# Antibody substitutions against a bacterial methyltransferase-related protein

A glutamate projects from a helix of the target into a ring of polar antibody side chains. It belongs to a bacterial methylated-DNA-[protein]-cysteine S-methyltransferase DNA binding domain-containing protein, and the binder is an antibody Fv.

Target sequence: MSGPLYESIYRLVRQVPPGKVVTYGQVARVVGGCSARMVGFAMAALQEGMNVPWQRVINAKGRISPHGFGYGSALQKQLLEEEGIIFRPDGSIDFDVYGWLPAESFYREE

Starting antibody: VH: EVQLVQSGAEVKKPGESLKISCKGSGYNDLHAYSGWVRQMPGKGLEWMGMINPYTGKTYYSEKFKVQVTISADKSISTAYLQWSSLKASDTAMYYCARWNYGPHYVRFYWGQGTLVTVSS VL: DIVMTQTPLSLSVTPGQPASISCRSSQSLDELEKYFFLHWYLQKPGQSPQLLIYEASKRESGVPDRFSGSGSGTDFTLKISRVEAEDVGVYYCMQMNYRFLTFGQGTKVEIK

Predicted structure:
């Protein structure tokens, strides 16, 4: 059940450049046929060696999710800061500066 | 399985330069840190610093940040620790370590150690 | 800079008896940036360090359940419910935040 849908999610997330972020909802809308929650499950299902930049997926409030996706919120923040993202004092990311919009024809290139 | 293989033991004189290496399995890993740990004879473990090989970002212990340089070449899955001018007090065992992170896992890998002896 | 202080520095234990090792940080790990990890390592004689406990209380895969970790803030504890001969070595706590790591001094555990 997770094969083709999860692979579509992973392909899109791999396109997010360093220093840019997307939301779970944005990924779900571009992939189609899934919810933001399903994108979260796909991130949680990642295995060593798949090399998907899961740190670049944040919630709709522009924040790192507190739900424990990944090995702690501190790691995700550190990885994003290494990529040049500056968090606001309240922990949010300015999506006007750091947001990434996938090309509308992304899956047509497949 | 990731294995970390360090370069062989070194015997050096004070003032000489040295670069030791730590080679992992050959793959690009977006979620890893490669680090170095010193253990002086009969002493405990001391964190020296680390690098994210993907981003090139380095973090040093305050004690070591002017004494050593940490670098990596991700194309050959190799991290390096180097001194421009060794001192006798640099005599120690040096371990490399690698932390591979995922959303719900961490994998920890340690090298076998490289013994560096610096004596006149 | 965060200093990690272990007590005791040496511990001699009769086989089958419990052991407890304390690790104290110079600053609260909960307050620094909420992005830290407290880990416990064992270095057996002649070996590289191996991870036992991560994030203060989570047991690494393959580590026996006689090992447990607890604590928060500045005070952390590793417990061995029944020490076995294979448990001898030096135990280290380590804190890790997003860019800085510190080991404690180590606690040598011996069988008496």
């Amino acid at each position: 059940m997770s094969g083709p849908l999860y692979e579509s999610i992973y392909r899109l997330v791999r396109q997010v450049p360093p220093g840019k972020v997307v939301t779970y909802g944005q990924v779900a809308r571009v992939v189609g046929g899934c919810s933001a929650r399903m994108v979260g499950f796909a991130m949680a299902a990642l295995q060593e060696g798949m090399n998907v930049p899961w740190q670049r997926v944040i919630n709709a409030k522009g924040r790192i999710s507190p739900h424990g996706f990944g090995y702690g919120s501190a790691l995700q923040k550190q990885l994003l800061e290494e990529e040049g993202i500056i968090f606001r004092p309240d922990g949010s990311i300015d999506f006007d500066v750091y947001g990434w919009l996938p090309a509308e024809s992304f899956y047509r290139e497949e | 399985e990731v294995q970390l293989v360090q370069s062989g033991a070194e015997v050096k004189k004070p003032g000489e330069s040295l670069k030791i290496s730590c080679k992992g399995s050959g793959y690009n890993d977006l979620h890893a840190y490669s680090g170095w740990v010193r253990q002086m004879p009969g002493k405990g473990l001391e964190w020296m610093g680390m690098i994210n090989p993907y981003t090139g970002k380095t973090y040093y212990s305050e004690k070591f940040k002017v004494q050593v340089t940490i670098s990596a070449d991700k194309s050959i899955s190799t991290a390096y620790l180097q001194w421009s001018s060794l001192k006798a007090s640099d005599t120690a065992m040096y371990y490399c370590a690698r932390w591979n992170y995922g959303p719900h896992y961490v994998r920890f890998y340690w090298g076998q150690g490289t013994l560096v002896t610096v004596s006149s | 800079d965060i200093v990690m202080t272990q007590t005791p520095l040496s511990l001699s234990v009769t086989p089958g008896q419990p052991a407890s090792i304390s690790c104290r940080s110079s600053q609260s790990l909960d307050e620094l940036e909420k992005y830290f990890f407290l880990h416990w390592y064992l270095q057996k004689p002649g070996q590289s360090p191996q991870l036992l406990i991560y994030e203060a209380s989570k047991r690494e895969s393959g580590v026996p359940d006689r090992f447990s970790g607890s604590g928060s803030g500045t005070d952390f504890t590793l417990k061995i419910s029944r020490v076995e001969a294979e448990d001898v070595g030096v135990y280290y706590c380590m804190q890790m935040n997003y860019r800085f790591l510190t080991f404690g001094q180590g606690t040598k555990v011996e069988i008496k």

All structures and outcomes here are model predictions, untested by experiment. Numbering is sequential along each chain. Each mutant is compared with the parent sequence, the best design so far.

## Heavy-chain Asp29→Thr and Gly102→Gln

Heavy-chain Asp29 lies near the like-charged target Glu48, while heavy-chain Gly102, in CDR-H3, grazes target Trp54 and Tyr71. This mutant is predicted to bind less tightly than the parent sequence.

The charge conflict disappears and the glutamine meets Glu48, but heavy-chain His104 and Tyr105 lose their packing against the target. A long side chain may unsettle this loop.

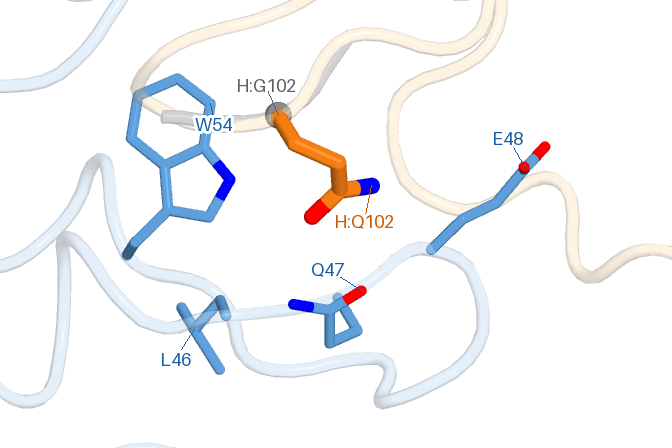
Heavy-chain Gly102→Gln, old residue gray and new orange, with target Leu46, Gln47, Glu48 and Trp54 in blue. The close-ups each come from a single predicted structure, whose polar contacts are dashed; the description keeps to bonds found in a majority of the models.

## Heavy-chain Gly102→Thr; light-chain Tyr98→Pro

The glycine makes only glancing contact, while the CDR-L3 tyrosine rests on target Gln78 and hydrogen-bonds to it through the backbone. The pair appears beneficial to predicted binding and enters the parent sequence.

Threonine packs against target Gln47 and Glu48. Proline keeps the backbone bond and adds target Ala74 and Leu75, a nonpolar patch that plausibly suits its ring. Either substitution could be responsible.

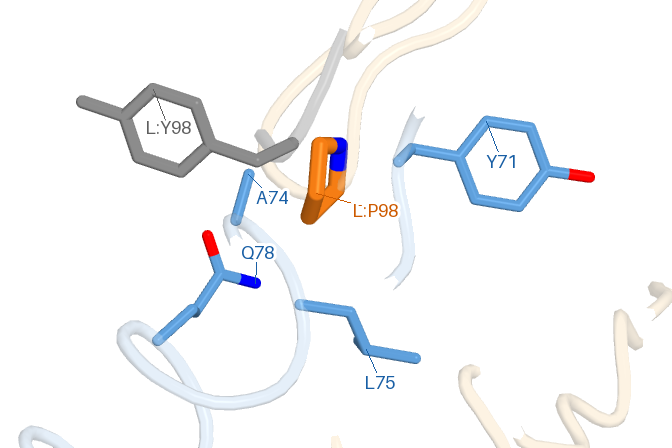
Light-chain Tyr98→Pro near target Ala74, Leu75 and Gln78, with the old binder overlaid on the new pose.

## Heavy-chain Tyr33→His, Thr55→Arg, Tyr59→Arg and Arg107→Asn

Both tyrosines and the threonine hydrogen-bond to target Glu82, the ringed glutamate, and the original arginine touches target Glu48. Swapped into the parent sequence, these substitutions severely impair modelled binding.

Heavy-chain Arg59 forms a salt bridge with Glu82, but neighbouring hydrogen bonds vanish, heavy-chain Arg55 approaches the like-charged target Arg56, and the pose shifts. Opposite charge seems a poor replacement for well-placed hydrogen-bond donors.

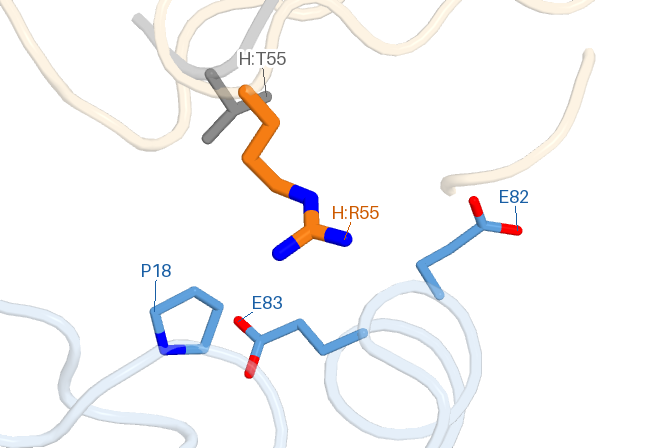
Heavy-chain Thr55→Arg near target Pro18, Glu82 and Glu83, with the old binder overlaid on the new pose.

## Heavy-chain Tyr59→Ile and Thr102→Asn

The tyrosine contacts target Gln78 and Glu82, and the threonine contacts target Gln47 and Glu48. Per the model, this pair probably lowers affinity sharply.

Both replacements merely brush the target, and heavy-chain Thr55 also releases Glu82. Isoleucine's lack of a hydroxyl may explain part of the loss.

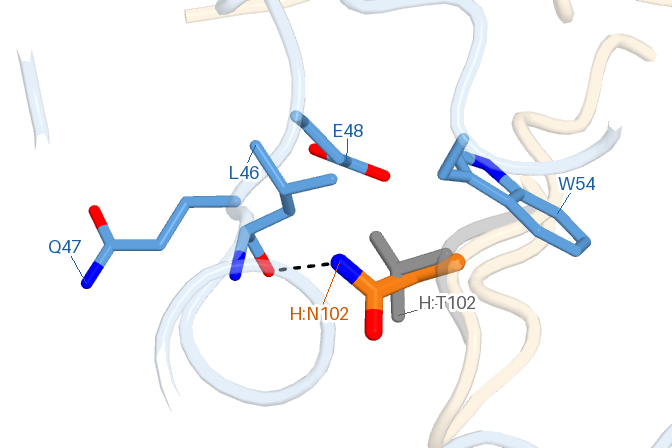
Heavy-chain Thr102→Asn beside target Leu46, Gln47, Glu48 and Trp54.

## Heavy-chain His31→Leu, Thr55→Tyr, His104→Val and Tyr109→His

Heavy-chain His31 hydrogen-bonds to target Trp54 and Gln55. The others bond, in order, to the target's Glu82, Ala44 backbone and Glu48. The predicted effect is strongly unfavorable.

Of these bonds, only the one to Glu48 survives. Leucine's side chain cannot hydrogen-bond, and the new tyrosine bonds to target Arg56 and Glu83 instead, apparently without compensating.

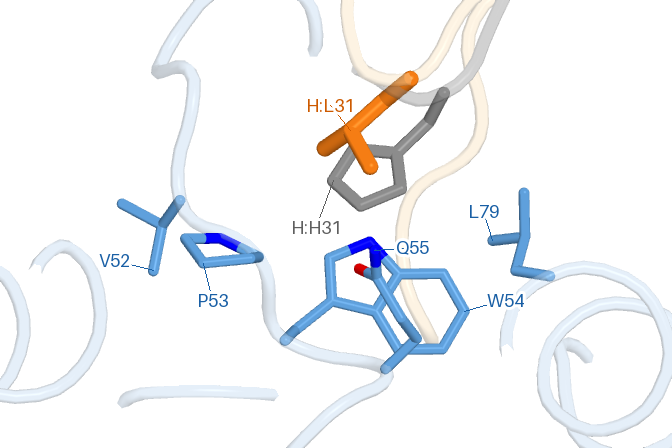
Heavy-chain His31→Leu beside target Val52, Trp54 and Gln55.

## Heavy-chain Asp29→Ser and His104→Asn

The aspartate now skims target Gly49 and Asn51, and the histidine bonds to the backbone of target Ala44. This mutant is expected to bind about as well as the parent sequence, which stays unchanged.

Serine remains peripheral. Asparagine keeps the Ala44 bond and adds one to target Gly70, suggesting that a smaller polar group suffices.

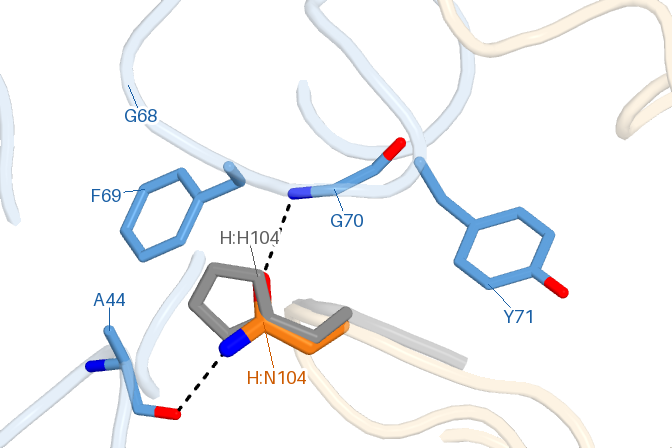
Heavy-chain His104→Asn beside target Ala44, Phe69 and Gly70.

## Heavy-chain Tyr27→Ala; light-chain Phe37→Trp

The tyrosine has no persistent target contact, whereas the phenylalanine leans on target Tyr71. The pair appears inconsequential for predicted binding and is not kept.

Packing around Tyr71 thins, while light-chain Glu33 gains a hydrogen bond to target Ser73. These changes may offset each other.

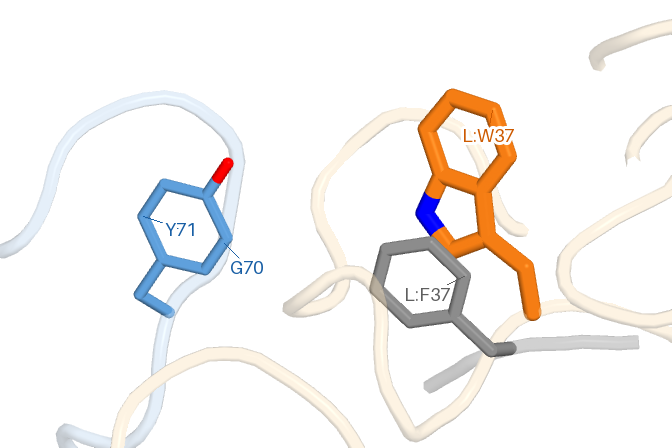
Light-chain Phe37→Trp with target Gly70 and Tyr71.

## Heavy-chain Leu30→Ile, Trp99→Ile and Val106→Ala; light-chain Phe36→Arg

The leucine sits against target Asn51 and Pro53, and the valine against target Tyr71. Neither aromatic residue steadily touches the target. Together, the substitutions boost modelled binding, and this mutant becomes the parent sequence.

The replacements keep the same partners, or lack of them, so the contacts do not explain the gain.

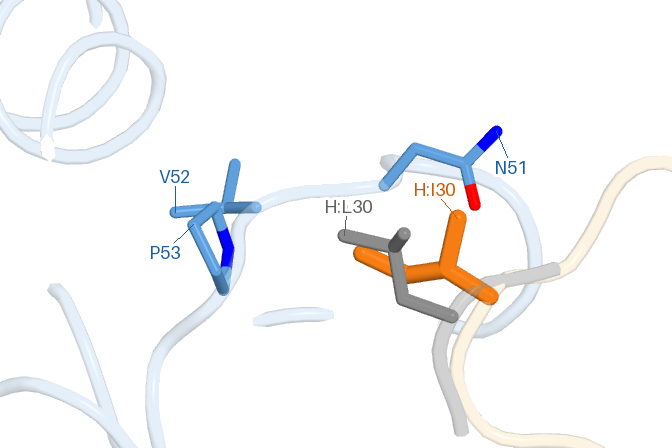
Heavy-chain Leu30→Ile beside target Asn51, Val52 and Pro53.

## Heavy-chain Asp29→Phe; light-chain Met96→Leu

In this parent sequence, the aspartate lies near target Glu48 and bonds to the backbone of target Gly49. The methionine grazes target Tyr71. According to the model, the pair probably lowers affinity greatly.

The antibody adopts a different pose, with the phenylalanine unengaged and the leucine against target Phe106. This rearrangement makes blame hard to assign.

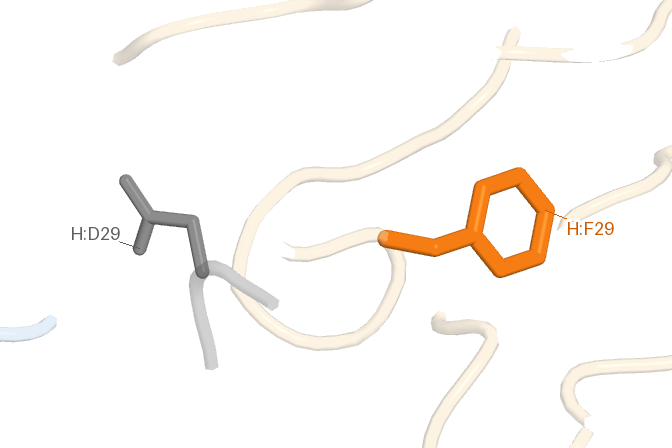
Heavy-chain Asp29→Phe, with the old binder overlaid on the new pose.

## Heavy-chain Asp29→Glu and Tyr33→Phe; light-chain Leu32→Val and Pro98→Leu

The aspartate bonds to target Gly49, the tyrosine to target Gln78 and Glu82, and the proline's backbone to Gln78. Light-chain Leu32 has no steady partner. The computed verdict is unfavorable.

Glutamate preserves the Gly49 bond. Phenylalanine still touches target Leu79, and light-chain Leu98 still covers target Ala74 and Leu75, but both positions lose their hydrogen bonds. Packing alone seems insufficient along this helix.

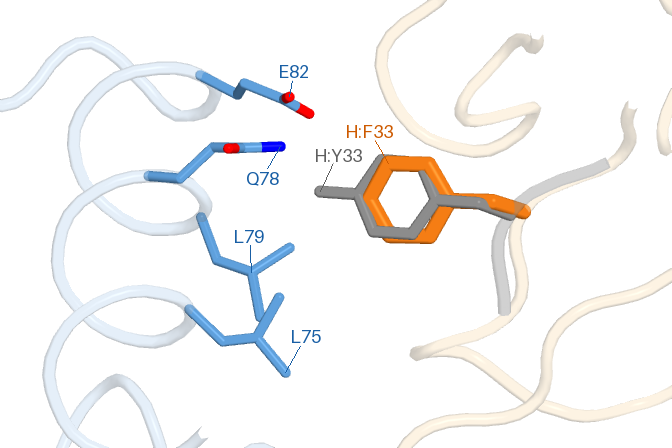
Heavy-chain Tyr33→Phe beside target Gln78, Leu79 and Glu82.

## Heavy-chain Tyr59→Asn and Tyr109→Gln; light-chain Tyr35→Phe and Arg99→Asn

The original residues contact target Glu82, Glu48, Gly70 and Gln78, respectively. This mutant is predicted to bind far less tightly than the parent sequence.

All the tyrosine replacements lose contact, and heavy-chain Asn52 and Thr55 stop bonding to Glu82. The shorter heavy-chain amides probably cannot reach the glutamates.

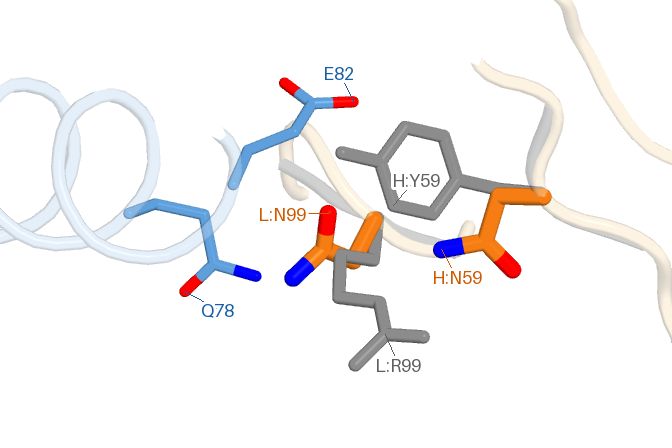
Light-chain Arg99→Asn and heavy-chain Tyr59→Asn near target Gln78 and Glu82, with the old binder overlaid on the new pose.

## Heavy-chain Asp29→Ser and His104→Ser; light-chain Tyr35→Lys and Arg99→Lys

The aspartate bonds to target Gly49, and the histidine now only brushes target Ala44 and the Gly70 region. The tyrosine touches Gly70, and the arginine's backbone bonds to target Gln78. The set appears neutral for predicted binding and is not retained.

The Gly49 bond and tyrosine packing disappear, but heavy-chain Ser104 bonds to Ala44. Light-chain Lys99 keeps the Gln78 bond, presumably because that bond uses the backbone.

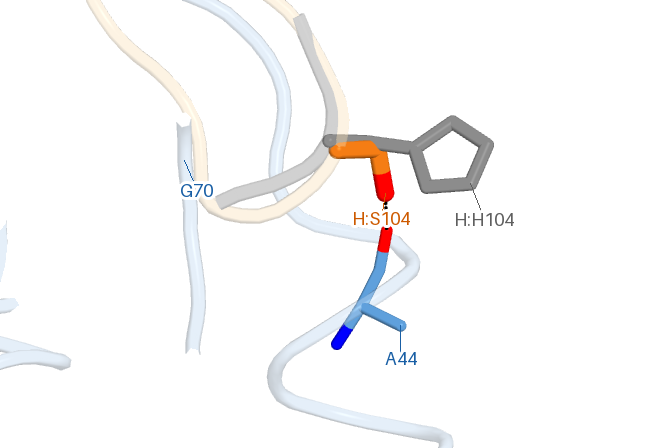
Heavy-chain His104→Ser beside target Ala44 and Gly70.

## Heavy-chain Thr55→His and Thr102→Met; light-chain Tyr35→Met and Phe37→Thr

Heavy-chain Thr55 bonds to target Glu82, heavy-chain Thr102 meets target Gln47 and Glu48, and the light-chain rings cover target Gly70 and Tyr71. Placed in the parent sequence, these substitutions greatly weaken modelled binding.

Histidine touches Glu82 without hydrogen-bonding. Heavy-chain Met102 retains its neighbours, but heavy-chain Tyr105 loses its bond to Gln47, perhaps through crowding.

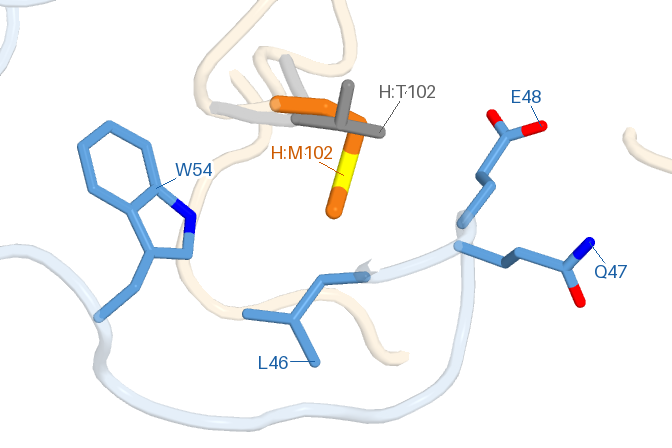
Heavy-chain Thr102→Met beside target Leu46, Gln47, Glu48 and Trp54.

## Heavy-chain Asp29→His and His31→Gly

In CDR-H1, the aspartate bonds to target Gly49, and the original histidine to target Trp54 and Gln55. Per the model, affinity probably falls steeply.

Both replacements make only faint contact. Since serine is tolerated at heavy-chain position 29, removing the ring at position 31 is the likelier cause, although no mutant isolates it.

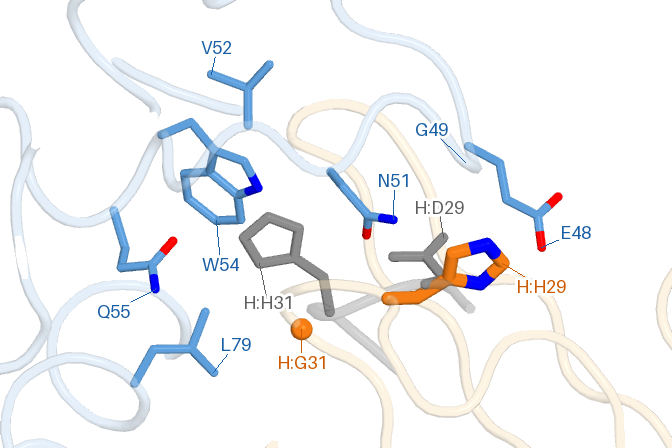
Heavy-chain His31→Gly and Asp29→His near target Gly49, Asn51, Trp54 and Gln55.

## Heavy-chain Thr102→Phe and Pro103→Ile

The threonine lies against target Gln47 and Glu48, and the proline nestles among target Met43, Leu46, Trp54 and Phe69. The prediction is strongly unfavorable.

Isoleucine retains only Met43 and Trp54, suggesting that proline's compact ring fits this hydrophobic cluster better. Phenylalanine keeps the threonine's partners, but heavy-chain Tyr105 again loses its Gln47 bond.

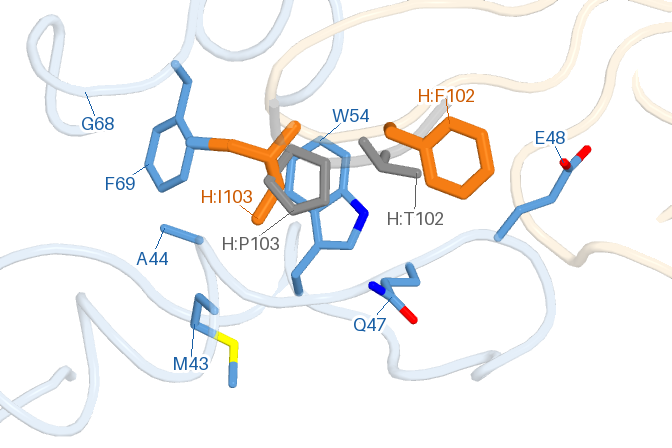
Heavy-chain Pro103→Ile and Thr102→Phe near target Met43, Gln47, Glu48, Trp54 and Phe69.

## Heavy-chain Tyr101→Trp, Thr102→Gly and His104→Asn; light-chain Tyr35→Lys

The heavy-chain tyrosine contacts target Tyr71 and Leu75, and the threonine target Gln47 and Glu48. The histidine and light-chain tyrosine adjoin target Gly70. This mutant is expected to bind about as well as the parent sequence and is not adopted.

Tryptophan keeps only Leu75, and glycine gives up the threonine's packing. New contacts may compensate: heavy-chain Tyr105 reaches Glu48, while the asparagine and light-chain Leu32 reach target Phe69.

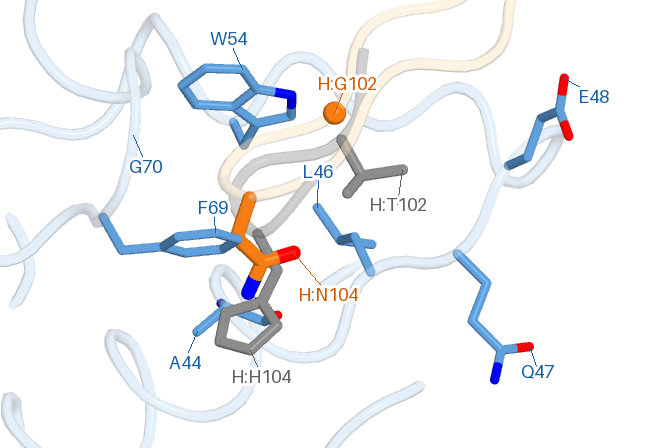
Heavy-chain His104→Asn and Thr102→Gly near target Ala44, Gln47, Glu48 and Phe69.

## The resulting antibody

The best design carries heavy-chain Leu30→Ile, Trp99→Ile, Gly102→Thr and Val106→Ala with light-chain Phe36→Arg and Tyr98→Pro. It is predicted to bind far better than the starting antibody, with a confidently modelled interface.

Final sequence: VH: EVQLVQSGAEVKKPGESLKISCKGSGYNDIHAYSGWVRQMPGKGLEWMGMINPYTGKTYYSEKFKVQVTISADKSISTAYLQWSSLKASDTAMYYCARINYTPHYARFYWGQGTLVTVSS VL: DIVMTQTPLSLSVTPGQPASISCRSSQSLDELEKYRFLHWYLQKPGQSPQLLIYEASKRESGVPDRFSGSGSGTDFTLKISRVEAEDVGVYYCMQMNPRFLTFGQGTKVEIK

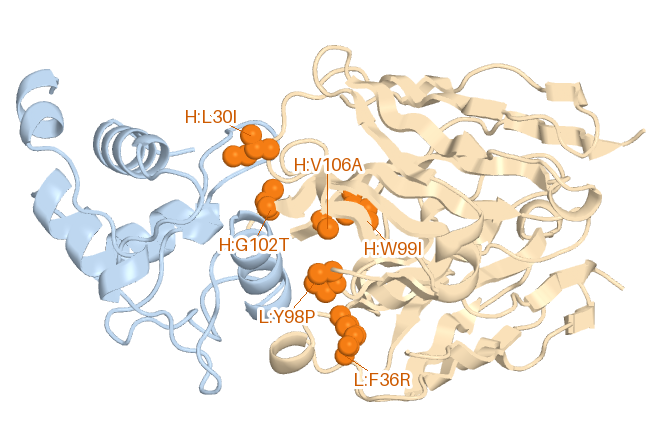
The final complex, target pale blue and antibody pale orange, with substituted side chains as orange spheres.

## What this target wants

Because substitutions come in groups, preferences at single positions are inferences. The predictions favor neutral hydrogen-bond donors around target Glu82, supplied by heavy-chain Tyr33, Asn52, Thr55 and Tyr59. They also favor a polar ring, heavy-chain His31, against target Trp54 and Gln55. Proline suits both heavy-chain position 103, in the hydrophobic cluster, and light-chain position 98, against the helix.

Heavy-chain position 102 fares best with threonine or glycine, while position 104 accepts small polar residues. The predictions argue against larger side chains at heavy-chain position 102, and against trading the donors around target Glu82 for positive charge or hydrophobic packing.